The target is a CopZ zinc binding domain-containing protein from Pseudomonadota, and the binder is a 90-residue minibinder.

Target sequence: MSECCATSRSHKLDCPYCQQPCSAVGVETLCYHLKQPWQWQANEHVSYYFCDHKDCAVIYFSDKGETWQQAELRTHVGVKQPEPDALVCYCFGVHYAEANVAARDYVIAQTKSGSCACTTHNPSGRCCLKDFPR

Starting binder sequence: SEAEFERLVSMLEEAARDEGFPEEDRREVRALIEKLKRRDMSLEEMARLYELALDYMDMARRRGTMSFEEVTEFLRLLVPAFAEIARAQQ

This is the structural model for those sequences.
Amino acid sequence: MSECCATSRSHKLDCPYCQQPCSAVGVETLCYHLKQPWQWQANEHVSYYFCDHKDCAVIYFSDKGETWQQAELRTHVGVKQPEPDALVCYCFGVHYAEANVAARDYVIAQTKSGSCACTTHNPSGRCCLKDFPR
Amino acid sequence: SEAEFERLVSMLEEAARDEGFPEEDRREVRALIEKLKRRDMSLEEMARLYELALDYMDMARRRGTMSFEEVTEFLRLLVPAFAEIARAQQ
């Protein structure tokens, strides 16, 4: 199975700590959030995943059992501890305390204008709009 | 590659010249660029230059003078260059 074919869509992988299914994340996302990404050798044959479960200390893991936690990241991952001063939108600097309808509308307008940075700036590699509180 | 390294240095030198970036940060970037050119950087110095580069890119992105594609390209150049330097000093 070639790597480009395998990345079209693969199933989720259970976090080695909390056993919850987690979505894949790109190397560029992990690289952007590590404190010292040069000390990590990404392997093109290894898949990486983001654990978004609040009570789990693991933030990233690989299909070979490597794990990364908050102490190894330069960014605070707000979905793990959604405190008022944590970020919900990393591209535009929106905190949970500021995440009202106006802020959400601003982010929507910015993403429609062609700005697309969530694959690196959001720790999940996904659109931050789904993380806004209701 | 040497061309990629030169491009990385050129991008960092733009941060050092940009008056929108605080003067003390520009001064520190200039000093760290000289160490980078000599391949003579500790892990602590690499981490510091990385933080400064990310701070600059965040400022430039908010100001509208750097695209997200340019941020991605910068990371693609920086991380392998730092990895090579770190391994060579072991």
């Amino acid at each position: 199975m070639s790597e480009c074919c395998a990345t079209s869509r693969s199933h989720k992988l259970d976090c080695p700590y909390c056993q919850q299914p987690c979505s894949a994340v790109g190397v560029e996302t992990l690289c952007y959030h590590l404190k010292q990404p040069w000390q990590w050798q990404a392997n093109e044959h290894v898949s990486y995943y983001f654990c978004d479960h609040k009570d789990c200390a693991v933030i990233y893991f690989s299909d070979k059992g490597e794990t990364w936690q908050q102490a190894e990241l330069r960014t605070h991952v707000g979905v793990k501890q959604p405190e008022p001063d944590a970020l919900v939108c990393y591209c535009f600097g929106v905190h949970y305390a500021e995440a009202n309808v106006a802020a959400r509308d601003y982010v929507i307008a910015q993403t429609k204008s062609g700005s697309c940075a969530c694959t690196t700036h959001n720790p999940s590699g996904r659109c931050c709009l789904k993380d806004f509180p209701r | 590659s040497e061309a990629e390294f030169e491009r990385l240095v050129s991008m960092l030198e733009e941060a050092a010249r940009d008056e929108g970036f605080p003067e003390e940060d520009r001064r520190e970037v200039r000093a760290l660029i000289e160490k980078l050119k000599r391949r003579d950087m500790s892990l602590e110095e690499m981490a510091r230059l990385y933080e400064l580069a990310l701070d600059y890119m965040d400022m430039a992105r908010r100001r509208g003078t750097m695209s997200f594609e340019e941020v991605t390209e910068f990371l693609r150049l920086l991380v392998p260059a730092f990895a090579e330097i770190a391994r060579a000093q072991q």

The site on the target includes a largely helical stretch with C31, Y32, P37 and W38, loops bearing R74 and Y90 to G93, and a segment from G114 to H121. The binder faces it with helices 3 and 4.

Each variant is compared with the parent sequence, meaning the best design so far. All structures and binding effects here are computed and would need confirming by experiment.

## Variant 1: L54D/F68Y/R76H

The predicted effect of L54D/F68Y/R76H on binding is neutral. On helix 3, D54 trades leucine's packing against target Y32 and R74 for a salt bridge with the latter. On helix 4, Y68 keeps target A117 and adds C91, S115 and H121, while position 76 still finds no lasting partner. Binder Y50 shifts its hydrogen bond from target C31 to R74. Gains and losses may cancel, and the parent sequence stays.

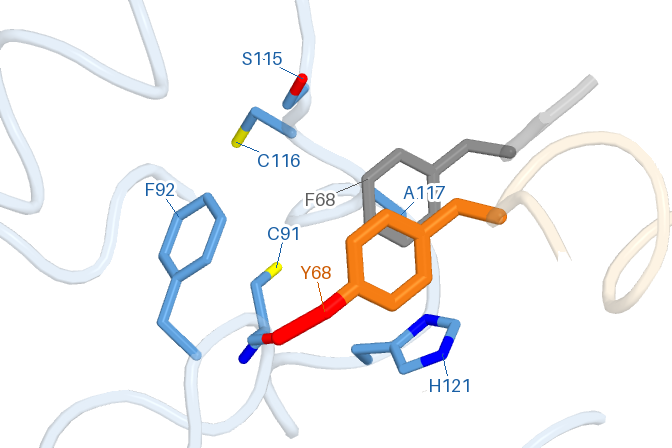
F68Y near target C91, S115, A117 and H121, with the old side chain gray, the new one orange and target residues blue. Dashes in these pictures mark polar contacts in a single prediction; the text counts only contacts that most of the models share.

## Variant 2: R76M/R87Q

I'd call R76M/R87Q neutral for predicted binding. Methionine at 76 on helix 4 settles against target E28 and C31, where arginine made no consistent contact. Position 87 only grazes target Q41 either way. The added packing brings no clear benefit, and neither mutation is kept.

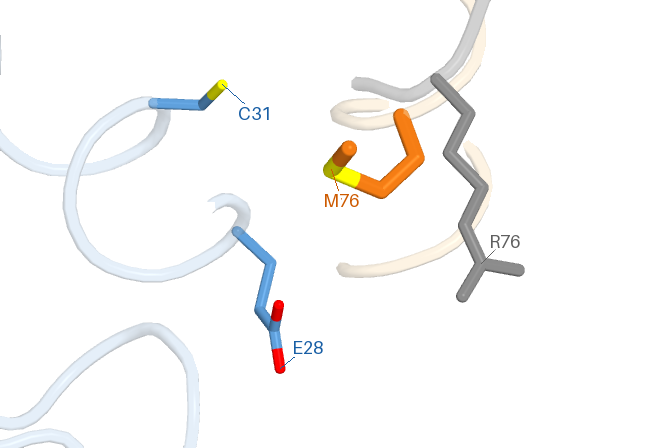
R76M beside target E28 and C31.

## Variant 3: L43Q

The modelled grip of the L43Q variant neither tightens nor loosens. This helix 3 leucine rests against target Q39, whereas glutamine hydrogen bonds to target W38 and Q39. Polar groups must give up water to bond with each other, which may make this an even trade. L43 stays.

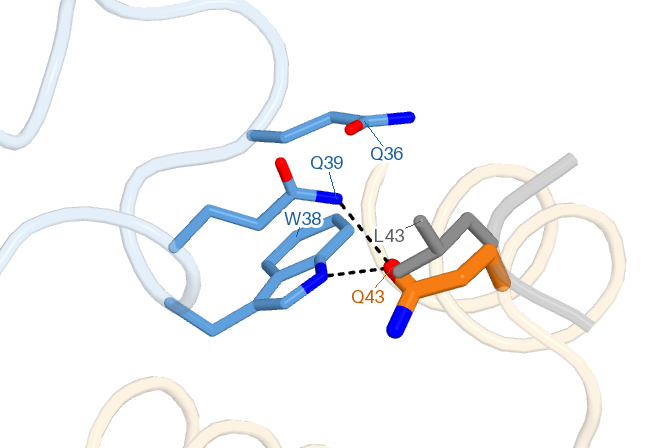
L43Q with target Q36, W38 and Q39.

## Variant 4: Y50F

Y50F is predicted to yield a tighter binder. Removing the hydroxyl from this helix 3 residue costs a hydrogen bond to the backbone of target C31, but the ring keeps target P37 and W38 and adds K35 and R74. Elsewhere, binder D58 gains a hydrogen bond to target Y32, and binder R61 one to the backbone of target C91. The ring may seat better without its hydroxyl. Y50F joins the parent sequence.

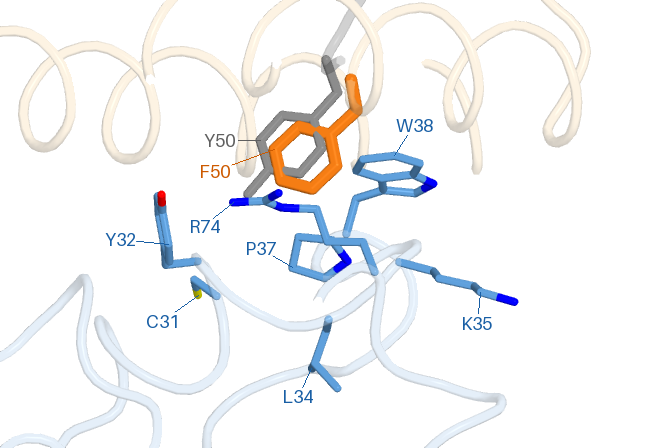
Y50F among target C31, K35, P37, W38 and R74.

## Variant 5: M46Q/F82L

The binder carrying M46Q/F82L underperforms the parent sequence in predicted binding. Both positions, one on each helix, still touch target W38, and Q46 even adds a hydrogen bond to it. However, binder L43, A47 and F50 lose contact with target Q39, Q36 and R74, respectively. The tryptophan may prefer its original nonpolar neighbors, though this pair cannot show which change matters. Both are dropped.

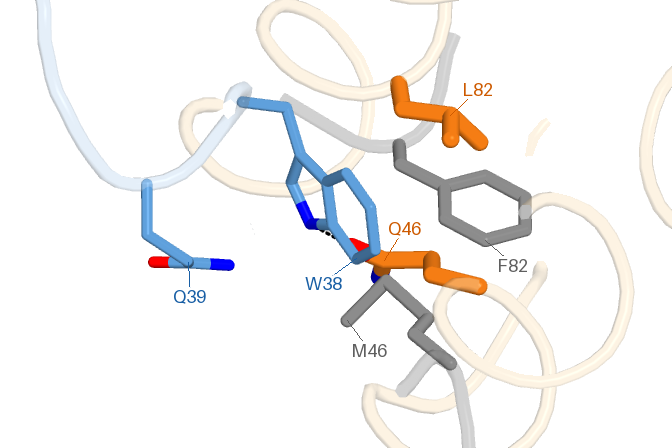
M46Q and F82L near target W38 and Q39.

## Variant 6: F50E/R61I/V79M

By prediction, F50E/R61I/V79M sharply lowers affinity. In the parent sequence, F50 lies against target K35, P37, W38 and R74, binder R61 hydrogen bonds to the backbone of target Y90 and C91, and binder V79 touches target P37. The variant cannot be placed reliably, so its contacts are unknown. Putting a charge in the ring's place and removing arginine's hydrogen bond donors are both plausible costs. Nothing carries forward.

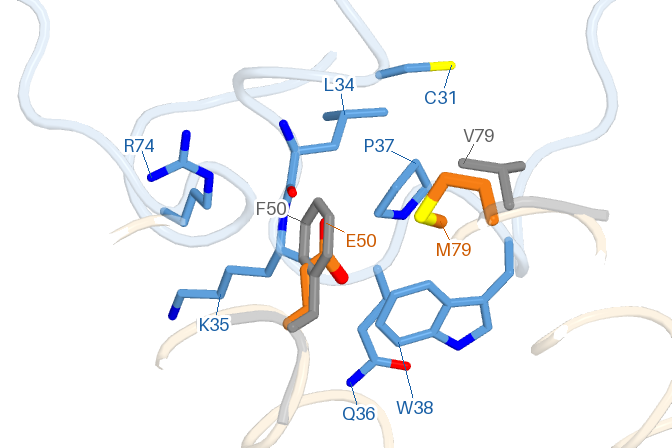
F50E and V79M laid onto the parent sequence's pose, near target K35, P37, W38 and R74.

## Variant 7: A47E/L54A/F68L

I'd call A47E/L54A/F68L a winner for predicted binding. Where A47 touched target Q36 and W38, E47 hydrogen bonds to that glutamine and lies along target K35. A54 keeps target Y32 and R74 and adds a backbone hydrogen bond to the tyrosine. L68 keeps target A117, giving up C91, F92, S115 and C116 for T120.

Binder F50 and M57 now reach target Y32 too, so the smaller side chains may let the helices settle differently. No single mutation can take the credit, and all three enter the parent sequence.

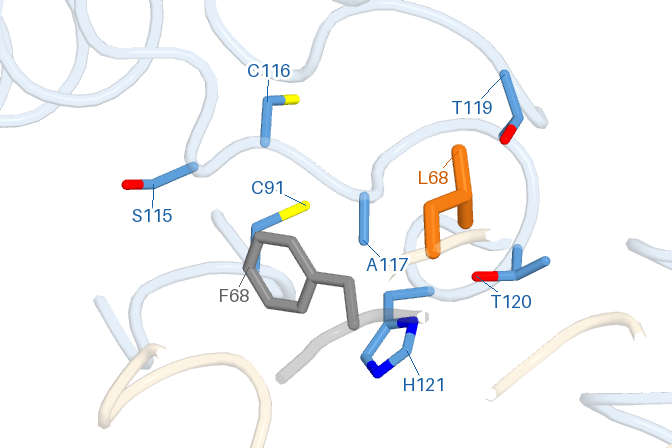
F68L with target C91, S115, C116, A117 and T120.

## Variant 8: A54L/D58R/R62E

The computed grip of the A54L/D58R/R62E variant loosens greatly. All three helix 3 positions lose hydrogen bonds: 54 to target Y32, 58 to target Y32 and H121, and 62 to the backbone of target Y90. L54 retains its packing and R58 leans on target H121, but E62 leaves target F92 and only skims C91. Added bulk and two charge reversals could each contribute. The set is discarded.

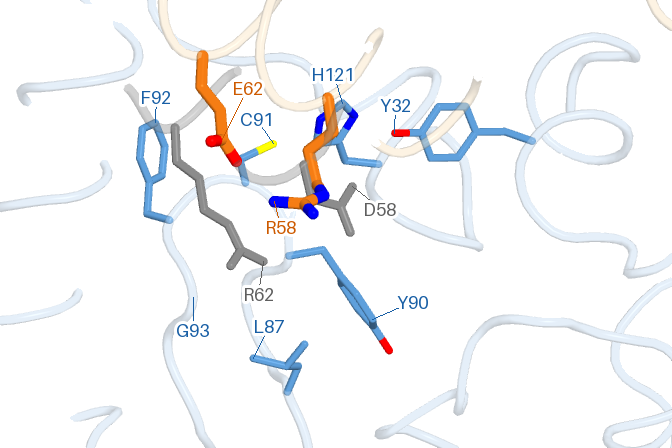
R62E and D58R near target Y32, Y90, C91, F92 and H121.

## Variant 9: M46F

M46F is expected to yield a far looser binder. The helix 3 methionine lies against target W38, and with phenylalanine no dependable bound arrangement emerges. A flexible chain may fit beside the tryptophan where a rigid ring cannot. M46 stays.

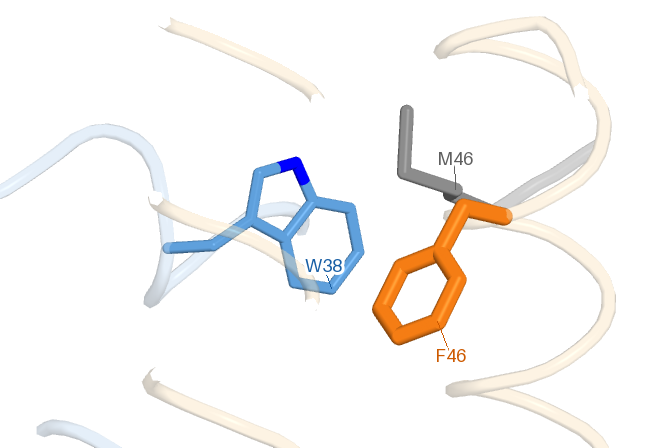
M46F laid onto the parent sequence's pose, beside target W38.

## Variant 10: F50W

With F50W, the binder matches the parent sequence in predicted binding. Tryptophan keeps the contacts with target Y32, P37, W38 and R74, adds K35, and hydrogen bonds to the backbone of target L34. Meanwhile, binder A54 loses its packing against target Y32. There seems to be room for a larger ring but no net reward, so F50 remains.

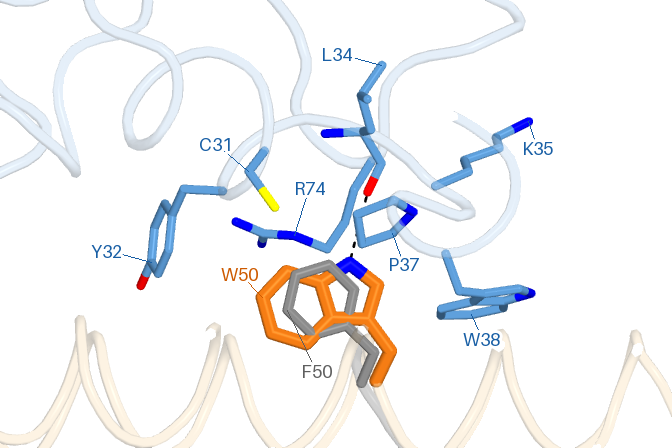
F50W among target Y32, L34, K35, P37, W38 and R74.

## Variant 11: M57L/V79L/A86K

M57L/V79L/A86K is computed to lower affinity a great deal. In the parent sequence, M57 touches target Y32, V79 meets target P37 and W38, and A86 just brushes target Q39. The variant's placement is too uncertain to give new contacts. Reshaping two packed side chains may spoil the fit, but the lysine cannot be ruled out. None is kept.

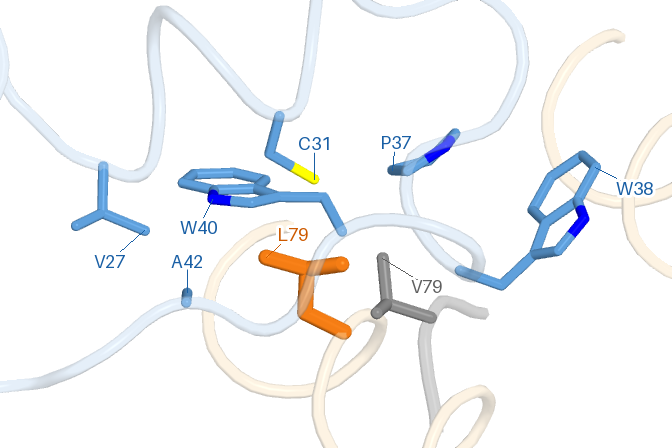
V79L near target V27, C31, P37 and W38.

## Variant 12: E47P

The predicted effect of E47P on binding is negligible. Proline gives up glutamate's contact with target K35 and hydrogen bond to Q36, and instead nestles against target Q36 and W38. That hydrogen bond therefore looks replaceable. Proline often disrupts helices, but may be tolerated this early in helix 3. The parent sequence keeps E47.

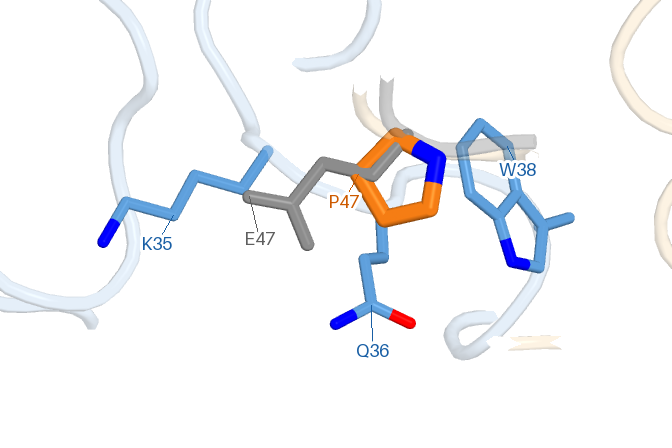
E47P beside target K35, Q36 and W38.

## Variant 13: F82L

I'd call F82L a loser for predicted binding. Leucine on helix 4 still touches target W38, but binder L78 no longer does, and binder E47 and L68 lose target K35 and T120, respectively. New contacts from binder L43 do not make up the difference. Phenylalanine's broad ring probably suits the tryptophan better, which could also account for some of the M46Q/F82L result. F82 stays.

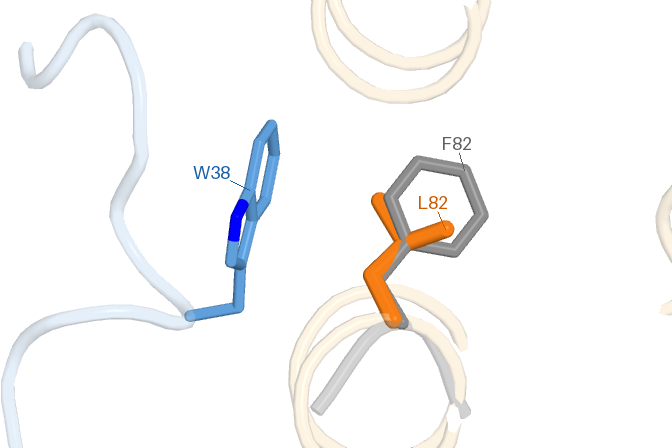
F82L beside target W38.

## Variant 14: A83V

The modelled grip of the A83V variant loosens. Alanine and valine both contact target W38 from helix 4, and binder L43 gains target Q39, so the contacts don't explain the decline. Branched valine may crowd the spot or sit less comfortably in a helix. A83 is retained.

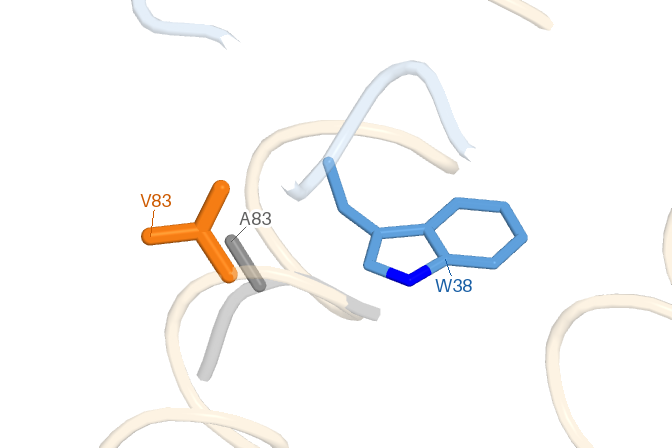
A83V beside target W38.

## Variant 15: D58V

D58V is predicted to yield a tighter binder. The helix 3 aspartate hydrogen bonds to target Y32 and H121, while valine only grazes these and target Y90 and C91. Binder A54 and R62 also lose hydrogen bonds. In return, binder E51 forms a salt bridge with target R74, and binder R61 bonds to the backbone of target G114.

Partly burying a charge at 58 may cost more than its hydrogen bonds repay, a reading compatible with the earlier variant containing D58R. V58 joins the parent sequence.

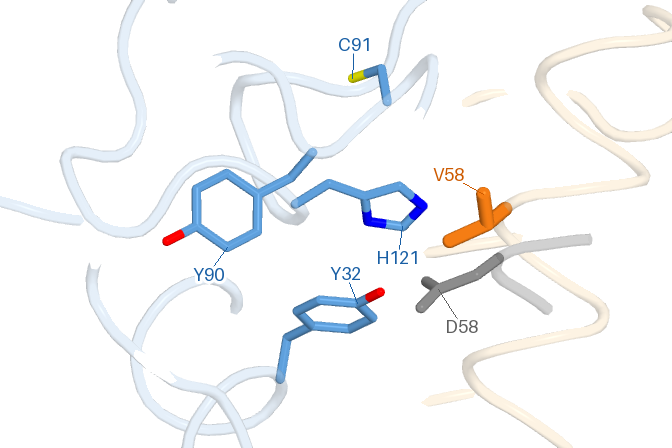
D58V with target Y32, Y90, C91 and H121.

## Variant 16: V71I/R76F

The binder carrying V71I/R76F outperforms the parent sequence in predicted binding. On helix 4, I71 keeps target T120 and extends to H121. F76 covers target V27, E28 and C31, where arginine had no stable partner. Binder L43 also gains target Q36 and W38.

Broader nonpolar coverage is a likely reason, though neither mutation is tested alone, and methionine reached part of the same patch in R76M/R87Q without a gain. Both mutations carry forward.

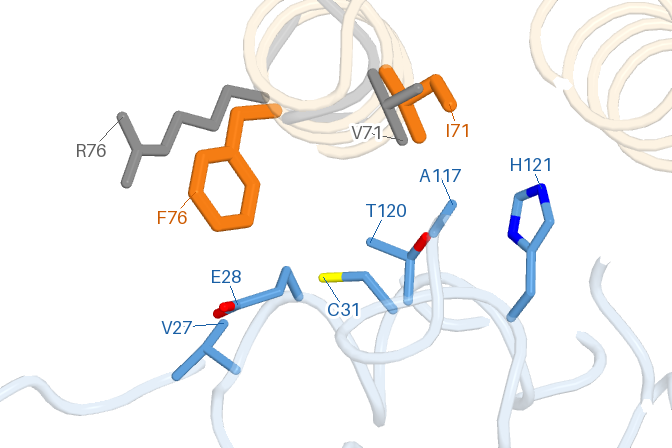
V71I and R76F near target V27, E28, C31, T120 and H121.

## Variant 17: F50Y/V79L

By prediction, F50Y/V79L lowers affinity steeply. Y50 regains its hydrogen bond to the backbone of target C31 but loses target Y32. L79 keeps target C31 and P37 but loses W38, and binder L43 and E47 shed contacts too. The result agrees with the earlier preference for phenylalanine over tyrosine, although V79L, present in another large decline, may share the blame. Neither is kept.

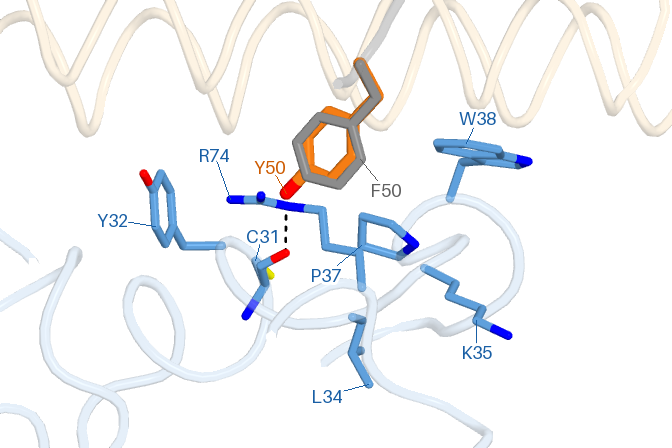
F50Y among target C31, Y32, P37, W38 and R74.

## What this target wants from a binder

The best design is variant 16, which carries A47E/Y50F/L54A/D58V/F68L/V71I/R76F relative to the start. It is predicted to bind far better than the starting binder, and its interface is modelled with confidence.

Final binder sequence: SEAEFERLVSMLEEAARDEGFPEEDRREVRALIEKLKRRDMSLEEMERLFELAADYMVMARRRGTMSLEEITEFLFLLVPAFAEIARAQQ

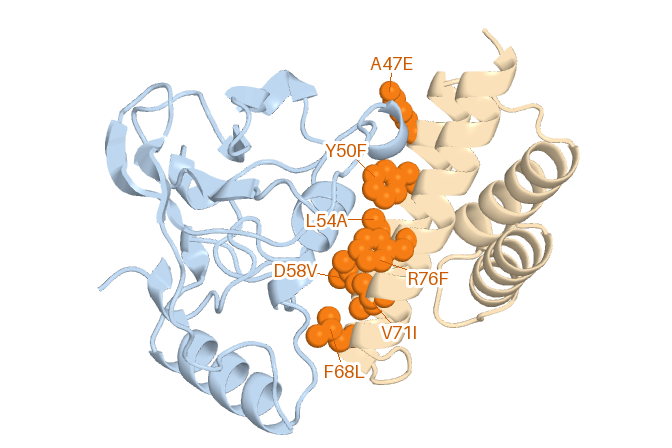
The whole final complex, with the target pale blue, the binder pale orange and side chains that differ from the start as orange spheres.

The predictions favor a closely fitted nonpolar cradle around target P37 and W38, built from binder M46, F50, V79, F82 and A83. That means a flexible chain at 46, phenylalanine or tryptophan at 50, an aromatic ring at 82 and a small residue at 83. Valine is the safest choice at 79, although its replacements appear only in combinations.

Around target Y32 and H121, the favored design has small A54, uncharged V58 and nonpolar M57, I71 and L75. Binder L68 meets target A117, and binder F76 covers target V27, E28 and C31. Polar links complete the interface: binder E47 to target Q36, binder E51 to target R74, and binder R61 and R62 to the target's loop backbone. Binder positions 43 and 47 tolerate some change.

The predictions argue against phenylalanine at 46, tyrosine at 50, aspartate at 58, leucine at 82 and valine at 83, and less directly against reversing the charge at 62. They also discourage choosing a side chain just for its hydrogen bond. At both 50 and 58, predicted binding improves when a bonding polar side chain gives way to a nonpolar one of similar size.